Shaping a minibinder against a Streptomyces DUF4253 protein

The target was the DUF4253 domain-containing protein of Streptomyces sp. WMMB 322, possibly a single domain of it: MERMPCEKTPGAVRNALERRPDWLMGFTRVFMCAAGEFDQKAMDEAVERWYPAACACATPGYMDELEETVRRINAGETDGMVFWDADGNGYDWDNNLVARREAGR

The starting design was a 94-residue minibinder: MKEVIELLKAIAPNRVKAEYDEDENILSLSIKLNDDEDEDDENSVYLKFAMKFEPEESNVQILKSIIINVAMQFGLQHPELADKDLSKLLKLFV

Predicted structure:
Amino acid sequence: MERMPCEKTPGAVRNALERRPDWLMGFTRVFMCAAGEFDQKAMDEAVERWYPAACACATPGYMDELEETVRRINAGETDGMVFWDADGNGYDWDNNLVARREAGR
Amino acid sequence: MKEVIELLKAIAPNRVKAEYDEDENILSLSIKLNDDEDEDDENSVYLKFAMKFEPEESNVQILKSIIINVAMQFGLQHPELADKDLSKLLKLFV
């Protein structure tokens, strides 16, 4: 049985986004504009648009992991971080090739 | 990946452009670095890169990889800006 971290409703999306006030403002602006025009389709589309962000905010640990990643970068703590190019080559922060990804196999 | 792209388009619709090649598993990103939305493309500064993913990576792993690539590519492409402006750019994600 799989439970989603957030219901796909305006209220649940708003509550989940409270963690990110800037994201909440973006959702609220779009949703309230649609509601003021009595446009149910646009209201539903606003909920659909912001649902992935709301799920990220409502998923335990998800935003915490992103915040920790950013904190480490800002502090210069990049040990073990790998960045990937379009060919699937993985590099460390000194630009040494340290890994390779297989194309779609 | 679809959910991550939808998240990025939701939070930064005029600043982030993302395209995903499902056959090759390559994400192409273009991020507008200047804050002024009125700037023409010709006068705008962009961070552009492409990166390959494993099939079926989790959404959090995808976003972490994107954040790491943004930080590294910013330092490579715009080294005189990176010392000051990287943390501001990363606030897009957190």
């Amino acid at each position: 049985m799989e439970r989603m971290p957030c219901e796909k409703t305006p209220g649940a999306v708003r509550n989940a986004l409270e963690r990110r006030p800037d994201w909440l403002m973006g959702f609220t602006r779009v949703f309230m504009c649609a509601a003021g025009e009595f446009d149910q389709k646009a209201m539903d589309e606003a909920v659909e648009r912001w649902y992935p962000a709301a799920c990220a905010c409502a998923t335990p640990g998800y935003m915490d992991e992103l915040e920790e990643t950013v904190r480490r970068i800002n502090a210069g703590e990049t040990d073990g971080m790998v960045f990937w190019d379009a060919d699937g080559n993985g590099y460390d922060w000194d630009n040494n090739l340290v890994a390779r990804r297989e194309a779609g196999r | 990946m679809k959910e991550v792209i939808e998240l990025l388009k939701a939070i930064a619709p005029n600043r982030v452009k993302a395209e995903y090649d499902e056959d090759e598993n390559i994400l192409s990103l273009s991020i507008k670095l200047n804050d002024d939305e009125d700037e023409d493309d010709e006068n705008s500064v962009y961070l552009k890169f492409a990166m390959k993913f494993e099939p079926e990576e989790s959404n959090v792993q995808i976003l972490k990889s994107i954040i790491i690539n943004v930080a590294m590519q910013f330092g490579l492409q715009h080294p005189e800006l990176a010392d000051k402006d990287l943390s501001k750019l990363l606030k897009l994600f957190v």

The binder's first helix lay against target Trp23, Trp50, Pro52 and Ala53. Its third strand made backbone hydrogen bonds with target Asp85 and Ala86, near Arg101. Its second helix ran along the target helix bearing Tyr62, Leu66 and Val70 and reached Phe83 and Trp93, while its third helix met target Val70 and Ile73.

All structures and binding outcomes here were computed, and none was tested by experiment. Every change was made in the binder, and each candidate was compared with the parent sequence, meaning the best design up to that point.

The first candidate changed Ala50 to Ser and Glu54 to Lys. Ala50, in the third strand, had shared a backbone hydrogen bond with target Ala86, and loop residue Glu54 had formed a salt bridge with target Arg101. Predicted binding was unchanged, so the parent stayed. Ser50 only grazed the target, and Lys54 lay against Arg101 without the bridge, suggesting that this charge pair was dispensable.

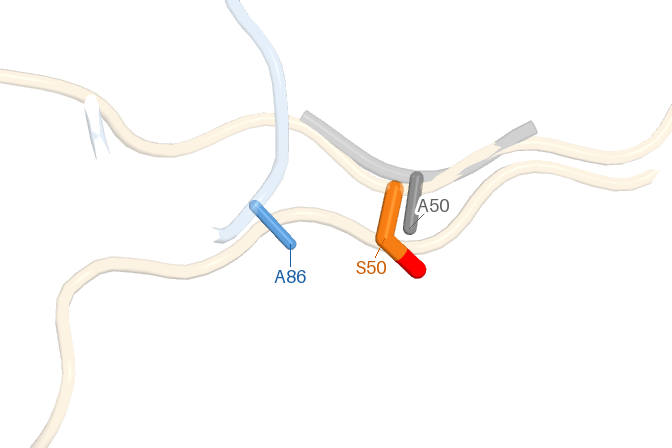
Binder Ala50 to Ser near target Ala86, with the old side chain gray, the new one orange and target residues blue. In every panel, a dashed line is a polar contact in that particular model; the discussion ignores those that don't recur across predictions.

Next came Glu54 to Asp and Met72 to Lys. Glu54 had paired with target Arg101, and Met72, in the second helix, had rested on target Phe83 and Trp93. The modelled interface improved, and this became the parent sequence. The shorter Asp54 hardly reached Arg101. Lys72 kept both aromatic contacts and added hydrogen bonds to the target's Trp93 backbone and Asn95. Lysine plausibly suited the spot because its carbon chain can cover rings while its amine reaches polar groups, although neither change was tested alone.

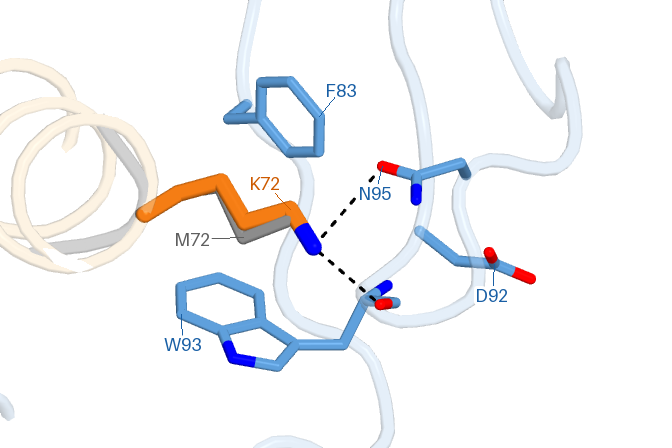
Binder Met72 to Lys with target Phe83, Asp92, Trp93 and Asn95.

Ala12 to Ser, in a loop, and Gly75 to Gln, in the second helix, replaced residues with no steady hold on the target. The pair was predicted to be tolerated but was not kept. Gln75 hydrogen-bonded to target Trp93, while binder Lys72 lost its bond to target Asn95, so one polar contact may simply have replaced another.

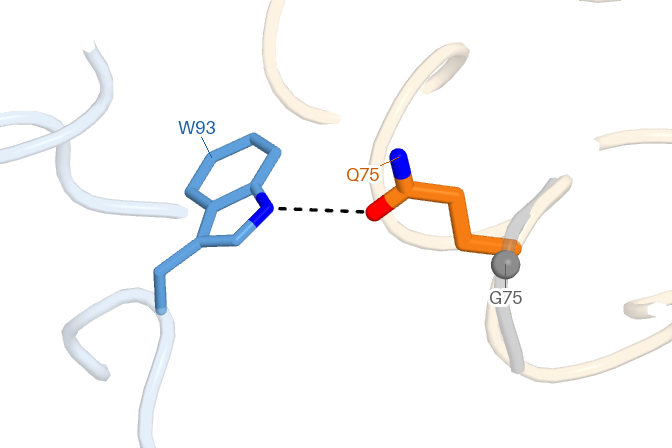
Binder Gly75 to Gln beside target Trp93.

Another candidate combined Ile67 to Leu with Lys72 to Gln. Ile67 had touched target Leu66, Thr69 and Val70, and Lys72 had bonded to the target's Trp93 backbone and Asn95. The modelled interaction got weaker. Leu67 lost Thr69, and Gln72 kept the aromatic packing and Asn95 but lost the backbone bond. Altered branching at 67 or shorter reach at 72 could have been responsible.

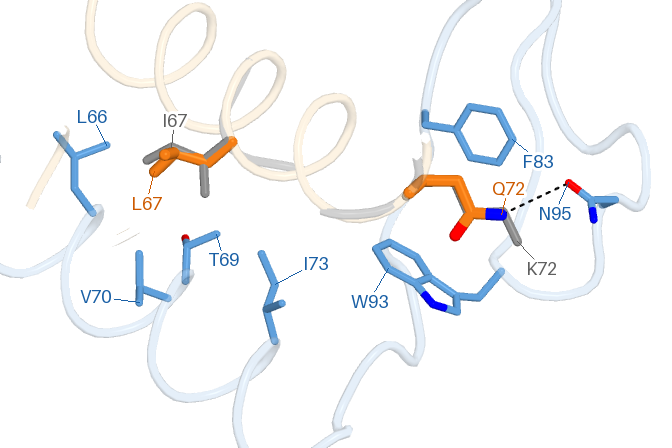
Binder Lys72 to Gln and Ile67 to Leu with target Leu66, Thr69, Val70, Phe83, Trp93 and Asn95.

Lys64 to Ala and Leu90 to Ile altered a salt bridge partner of target Glu65 and a third-helix residue lying on target Val70 and Ile73. This candidate was predicted to bind worse. Ile90 kept the same partners, whereas Ala64 could not form the bridge. The lost charge pair was the more visible explanation, though isoleucine also favors helices less than leucine does.

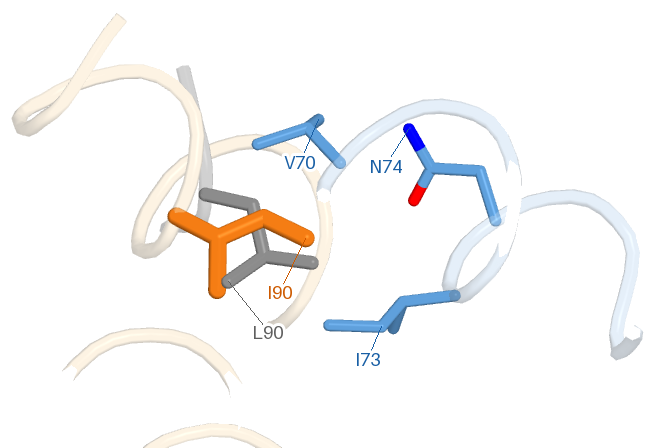
Binder Leu90 to Ile with target Val70, Ile73 and Asn74.

Leu90 to Asp was then paired with Phe93 to Tyr. Leu90 had covered target Val70 and Ile73, and the backbone of Phe93 had bonded to target Arg20. Predicted binding was reduced. Asp90 made no steady contact, Tyr93 met Val70 in place of Arg20, and binder Val94 lost Val70. A short, charged side chain was probably a poor cover for this hydrophobic patch.

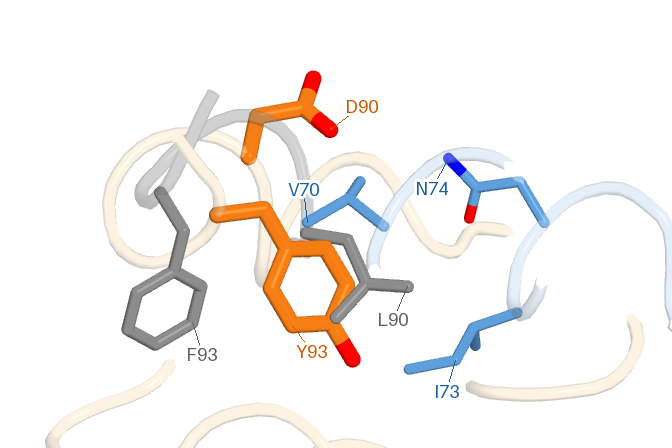
Binder Phe93 to Tyr and Leu90 to Asp with target Val70, Ile73 and Asn74.

Ile11 to Val and Leu63 to Met came next. Ile11, in the first helix, had sat against target Trp23 and Trp50, and Leu63, in the second, against target Leu66. The modelled interaction got stronger, and both changes entered the parent sequence. Each new residue kept the old partners, while binder Glu6 gained target Pro52 and binder Leu7 gained target Trp23. The smaller valine may have let the first helix settle more snugly, though the flexible methionine could also have contributed.

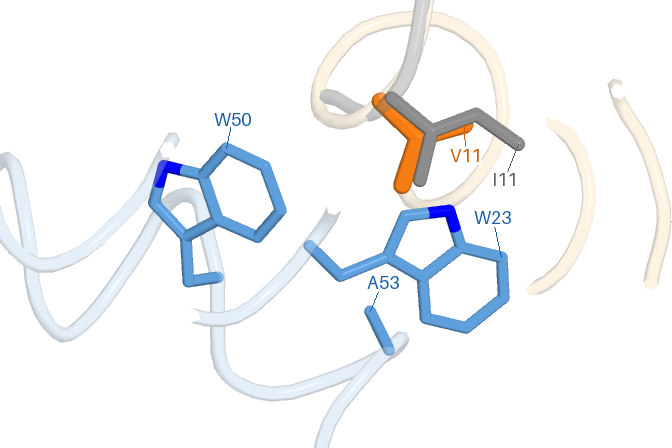
Binder Ile11 to Val with target Trp23, Trp50 and Ala53.

From this new parent came Phe53 to Val and Val60 to Leu. Phe53, in the third strand, had only brushed target Arg101, while Val60 had contacted target Tyr62 and Glu65. The modelled interface deteriorated. Val53 remained marginal, and Leu60 actually added target Leu66, so the contacts did not explain the loss.

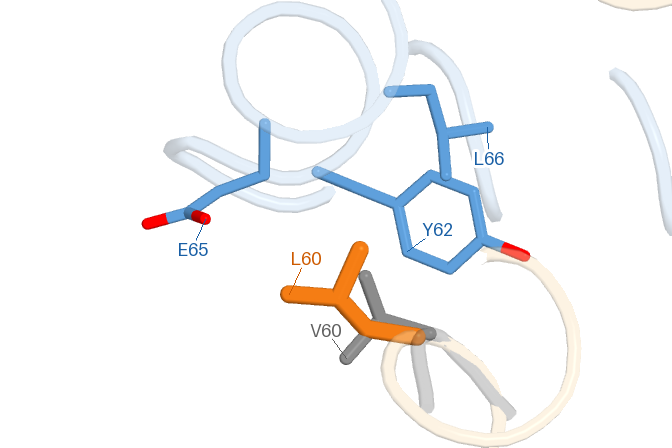
Binder Val60 to Leu with target Tyr62, Glu65 and Leu66.

Val60 to Leu was also tried with Met63 to His, replacing residues that had touched target Tyr62 and Glu65, and target Leu66, respectively. Predicted binding was essentially unchanged, and the parent stood. Leu60 again reached Leu66, and His63 kept Leu66 while packing against and hydrogen-bonding to Tyr62. Binder backbone bonds to target Arg20 disappeared, perhaps offsetting these gains. Leucine at 60 was therefore not always accompanied by a penalty.

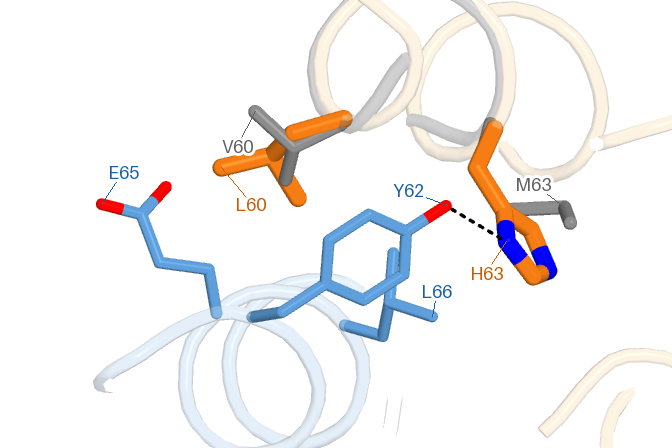
Binder Val60 to Leu and Met63 to His with target Tyr62, Glu65 and Leu66.

Ser65 to Phe and Leu92 to Ala involved residues on the fringe of the interface, the former near target Trp84 and Arg101, the latter near target Arg20 and Trp23. The combination was predicted to be damaging. Phe65 gained packing against Trp84, and Ala92 stayed peripheral. The contacts offered no clear cause, although removing a leucine might have loosened the binder's own fold.

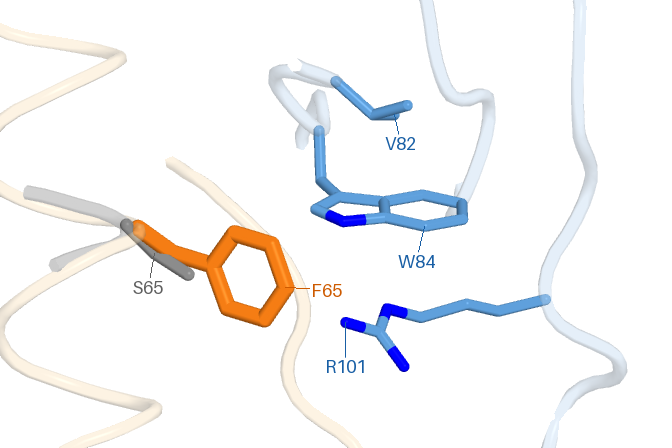
Binder Ser65 to Phe with target Val82, Trp84 and Arg101.

The following candidate carried Leu7 to Phe and Leu86 to His. Leu7 had nestled against target Trp23, Pro52 and Ala53, while Leu86 had scarcely met target Ile73. It was predicted to bind worse. His86 stayed marginal and Phe7 added target Ala56, but binder Val11 lost target Trp50, and backbone bonds to target Arg20 were lost too. The larger ring may have nudged the first helix out of position.

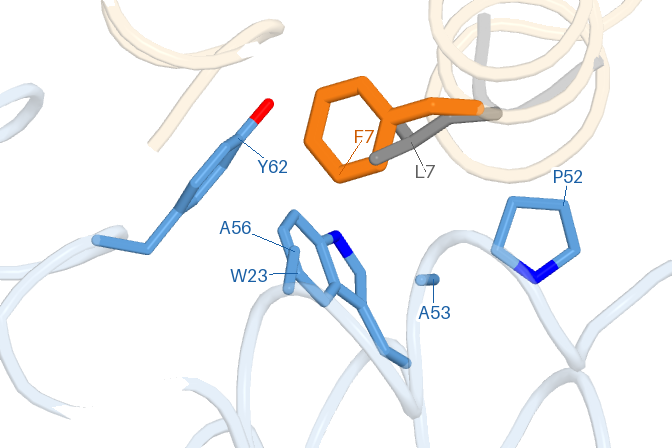
Binder Leu7 to Phe with target Trp23, Pro52, Ala53, Ala56 and Tyr62.

Ala10 to Leu was combined with Asn59 to Gln. Ala10 had lain against target Arg49 and Trp50, with a backbone hydrogen bond to Arg49, and Asn59 had rested on target Tyr62. Predicted binding was reduced. Leu10 kept only Trp50, Gln59 hardly touched Tyr62, and binder Val11 lost both target tryptophans. Extra bulk at 10 probably held the helix away from them.

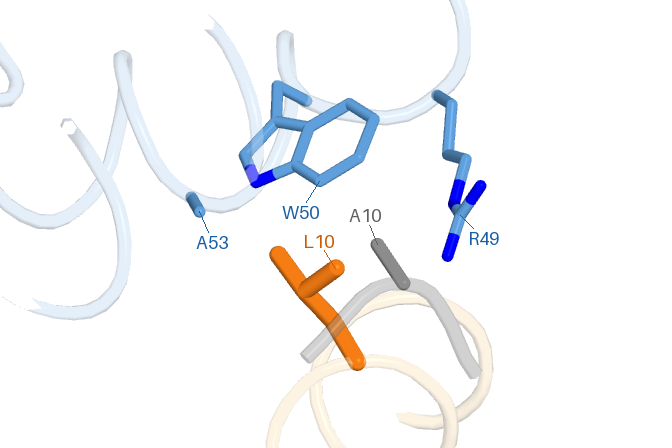
Binder Ala10 to Leu with target Arg49, Trp50 and Ala53.

Ala10 to Gln and Lys72 to Met changed the alanine beside target Arg49 and Trp50 and the lysine bonded to target Trp93 and Asn95. The modelled interface deteriorated sharply. Gln10 retained only packing on Arg49, and binder Val11 lost Trp50. Met72 still covered target Phe83 and Trp93 but made no hydrogen bonds. Disturbing two separate patches at once may explain the size of the loss.

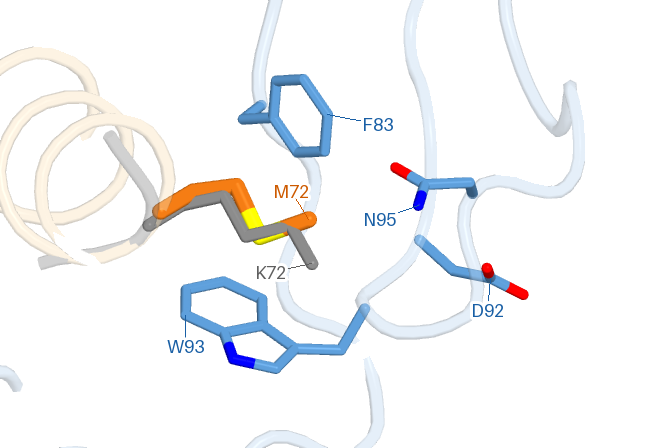
Binder Lys72 to Met with target Phe83, Asp92, Trp93 and Asn95.

Phe53 to Ile and Ser87 to His replaced a residue just grazing target Arg101 and a third-helix residue hydrogen-bonded to target Asn74. These changes were predicted to be tolerated, without displacing the parent. Ile53 remained marginal, His87 packed against Asn74 instead of bonding to it, and binder Gln61 gained a bond to target Glu65. Neither the ring at 53 nor the serine's bond appeared essential.

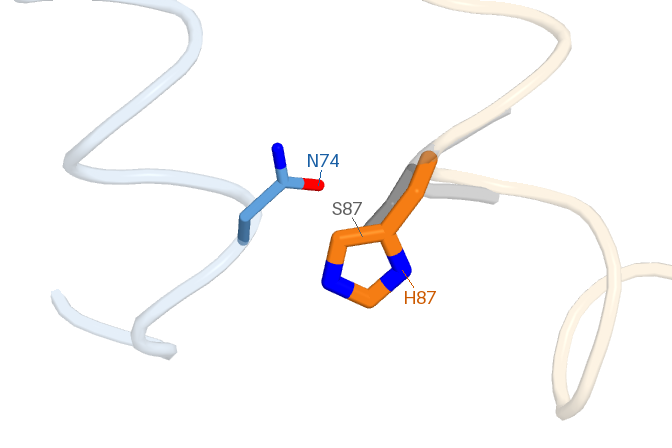
Binder Ser87 to His beside target Asn74.

Ala10 to Trp and Val11 to Tyr put aromatic rings where the parent had touched target Arg49 and Trp50, and target Trp23 and Trp50, respectively. The modelled interaction got weaker. Trp10 spread over target Trp23, Arg49, Trp50 and Ala53 and bonded to the Arg49 backbone. However, Tyr11 lost Trp50, and binder Leu7 shifted from Trp23 and Ala53 toward target Ala56 and Tyr62. The rings seemed to gain contacts at the expense of the helix's overall fit.

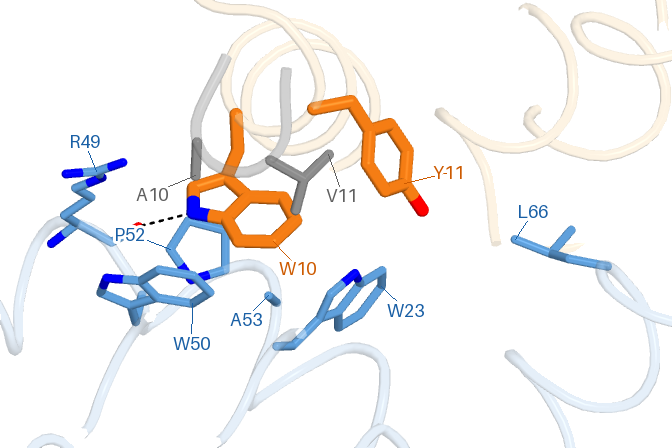
Binder Ala10 to Trp and Val11 to Tyr with target Trp23, Arg49, Trp50, Pro52 and Ala53.

Phe53 to Glu was tried with Val60 to His. Phe53 had been at the edge of target Arg101, and Val60 had sat on target Tyr62 and Glu65. This candidate was predicted to bind far worse. Neither new residue held a steady contact, and the distant first helix lost contacts with target Trp23, Arg49 and Trp50. Such widespread effects suggested a shifted pose, perhaps because polar groups had replaced hydrophobic ones supporting the fold or the interface.

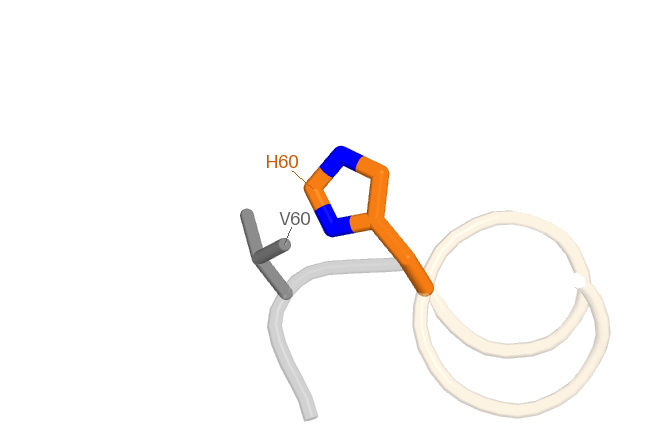
Binder Val60 to His, with the parent binder superposed on the candidate's pose.

Ile26 to Leu and Ile68 to Tyr followed. Ile26, in the second strand, had lightly touched target Ala86, while Ile68, in the second helix, had fitted among target Thr69, Met81, Phe83 and Trp93. The pair was predicted to be damaging. Leu26 packed against Ala86, but Tyr68 lost both aromatic partners. A long, flat ring probably fitted this hollow less well than a compact, branched side chain.

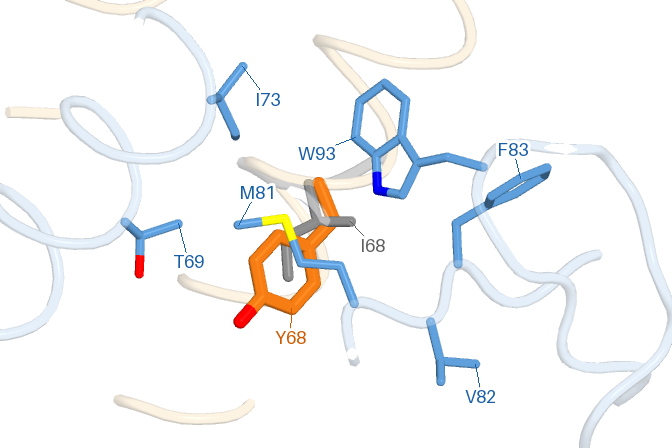
Binder Ile68 to Tyr with target Thr69, Met81, Phe83 and Trp93.

Glu6 to Arg and Asp54 to Glu changed a first-helix residue lying on target Pro52 and a loop residue only just reaching target Arg101. The modelled interaction stayed about as strong, and the parent was retained. Arg6 kept Pro52 and gained a salt bridge and backbone bond with target Glu48, while Glu54 restored the Arg101 bridge. Such peripheral charge pairs may earn little because water competes for them.

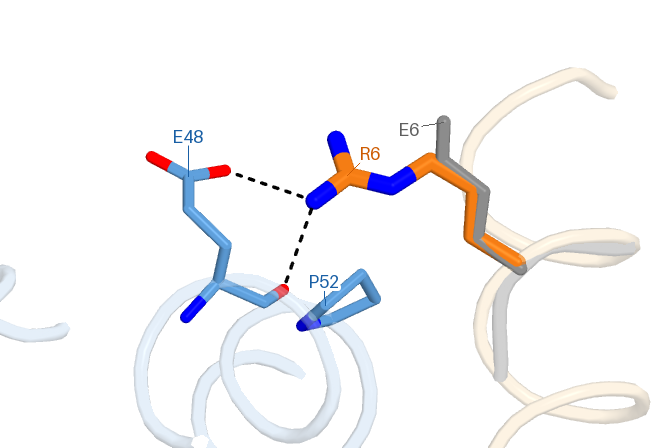
Binder Glu6 to Arg with target Glu48 and Pro52.

Ile26 to Lys was paired with Lys72 to Gln. Ile26 had skimmed target Ala86, and Lys72 had engaged target Phe83, Trp93 and Asn95. Predicted binding was greatly reduced. The binder could not be placed reliably, so no new contacts could be read. Gln72 had appeared earlier with a smaller loss, raising the possibility that a charge at 26 disturbed the binder's sheet.

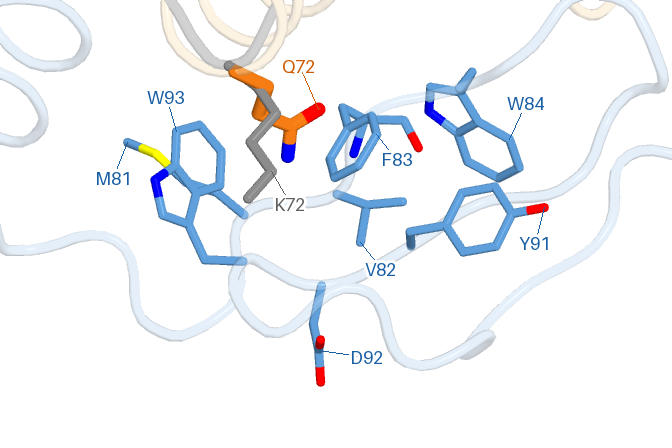
Binder Lys72 to Gln, with the candidate superposed on the parent's pose, near target Phe83, Trp84, Asp92 and Trp93.

The best design overall carried Ile11 to Val, Glu54 to Asp, Leu63 to Met and Met72 to Lys. It was predicted to bind better than the starting design, with a confidently modelled interface.

Its sequence was: MKEVIELLKAVAPNRVKAEYDEDENILSLSIKLNDDEDEDDENSVYLKFAMKFDPEESNVQIMKSIIINVAKQFGLQHPELADKDLSKLLKLFV

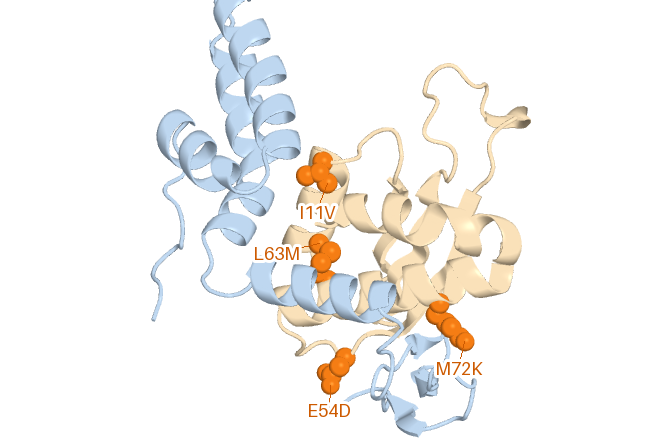
The whole final complex, with the target pale blue, the binder pale orange and side chains that differ from the start as orange spheres.

Because changes came in pairs, the preferences at individual positions remained inferences. Against target Trp23, Trp50, Pro52 and Ala53, the predictions favored modest hydrophobic side chains: binder Leu7, Ala10 and Val11. Along the target helix from Tyr62 to Ile73, they favored nonpolar binder residues such as Val60, Met63, Ile67 and Leu90, with some latitude at 60 and 63, and binder Lys64 opposite target Glu65. At target Phe83 and Trp93, they favored a compact binder Ile68 beside Lys72, which offered both packing and hydrogen bonds.

The predictions did not reward extra salt bridges at the rim, from binder positions 6 and 54. They argued against enlarging positions 7, 10 and 11, putting a bulky ring at 68, or placing charges at the hydrophobic positions 26, 53 and 90.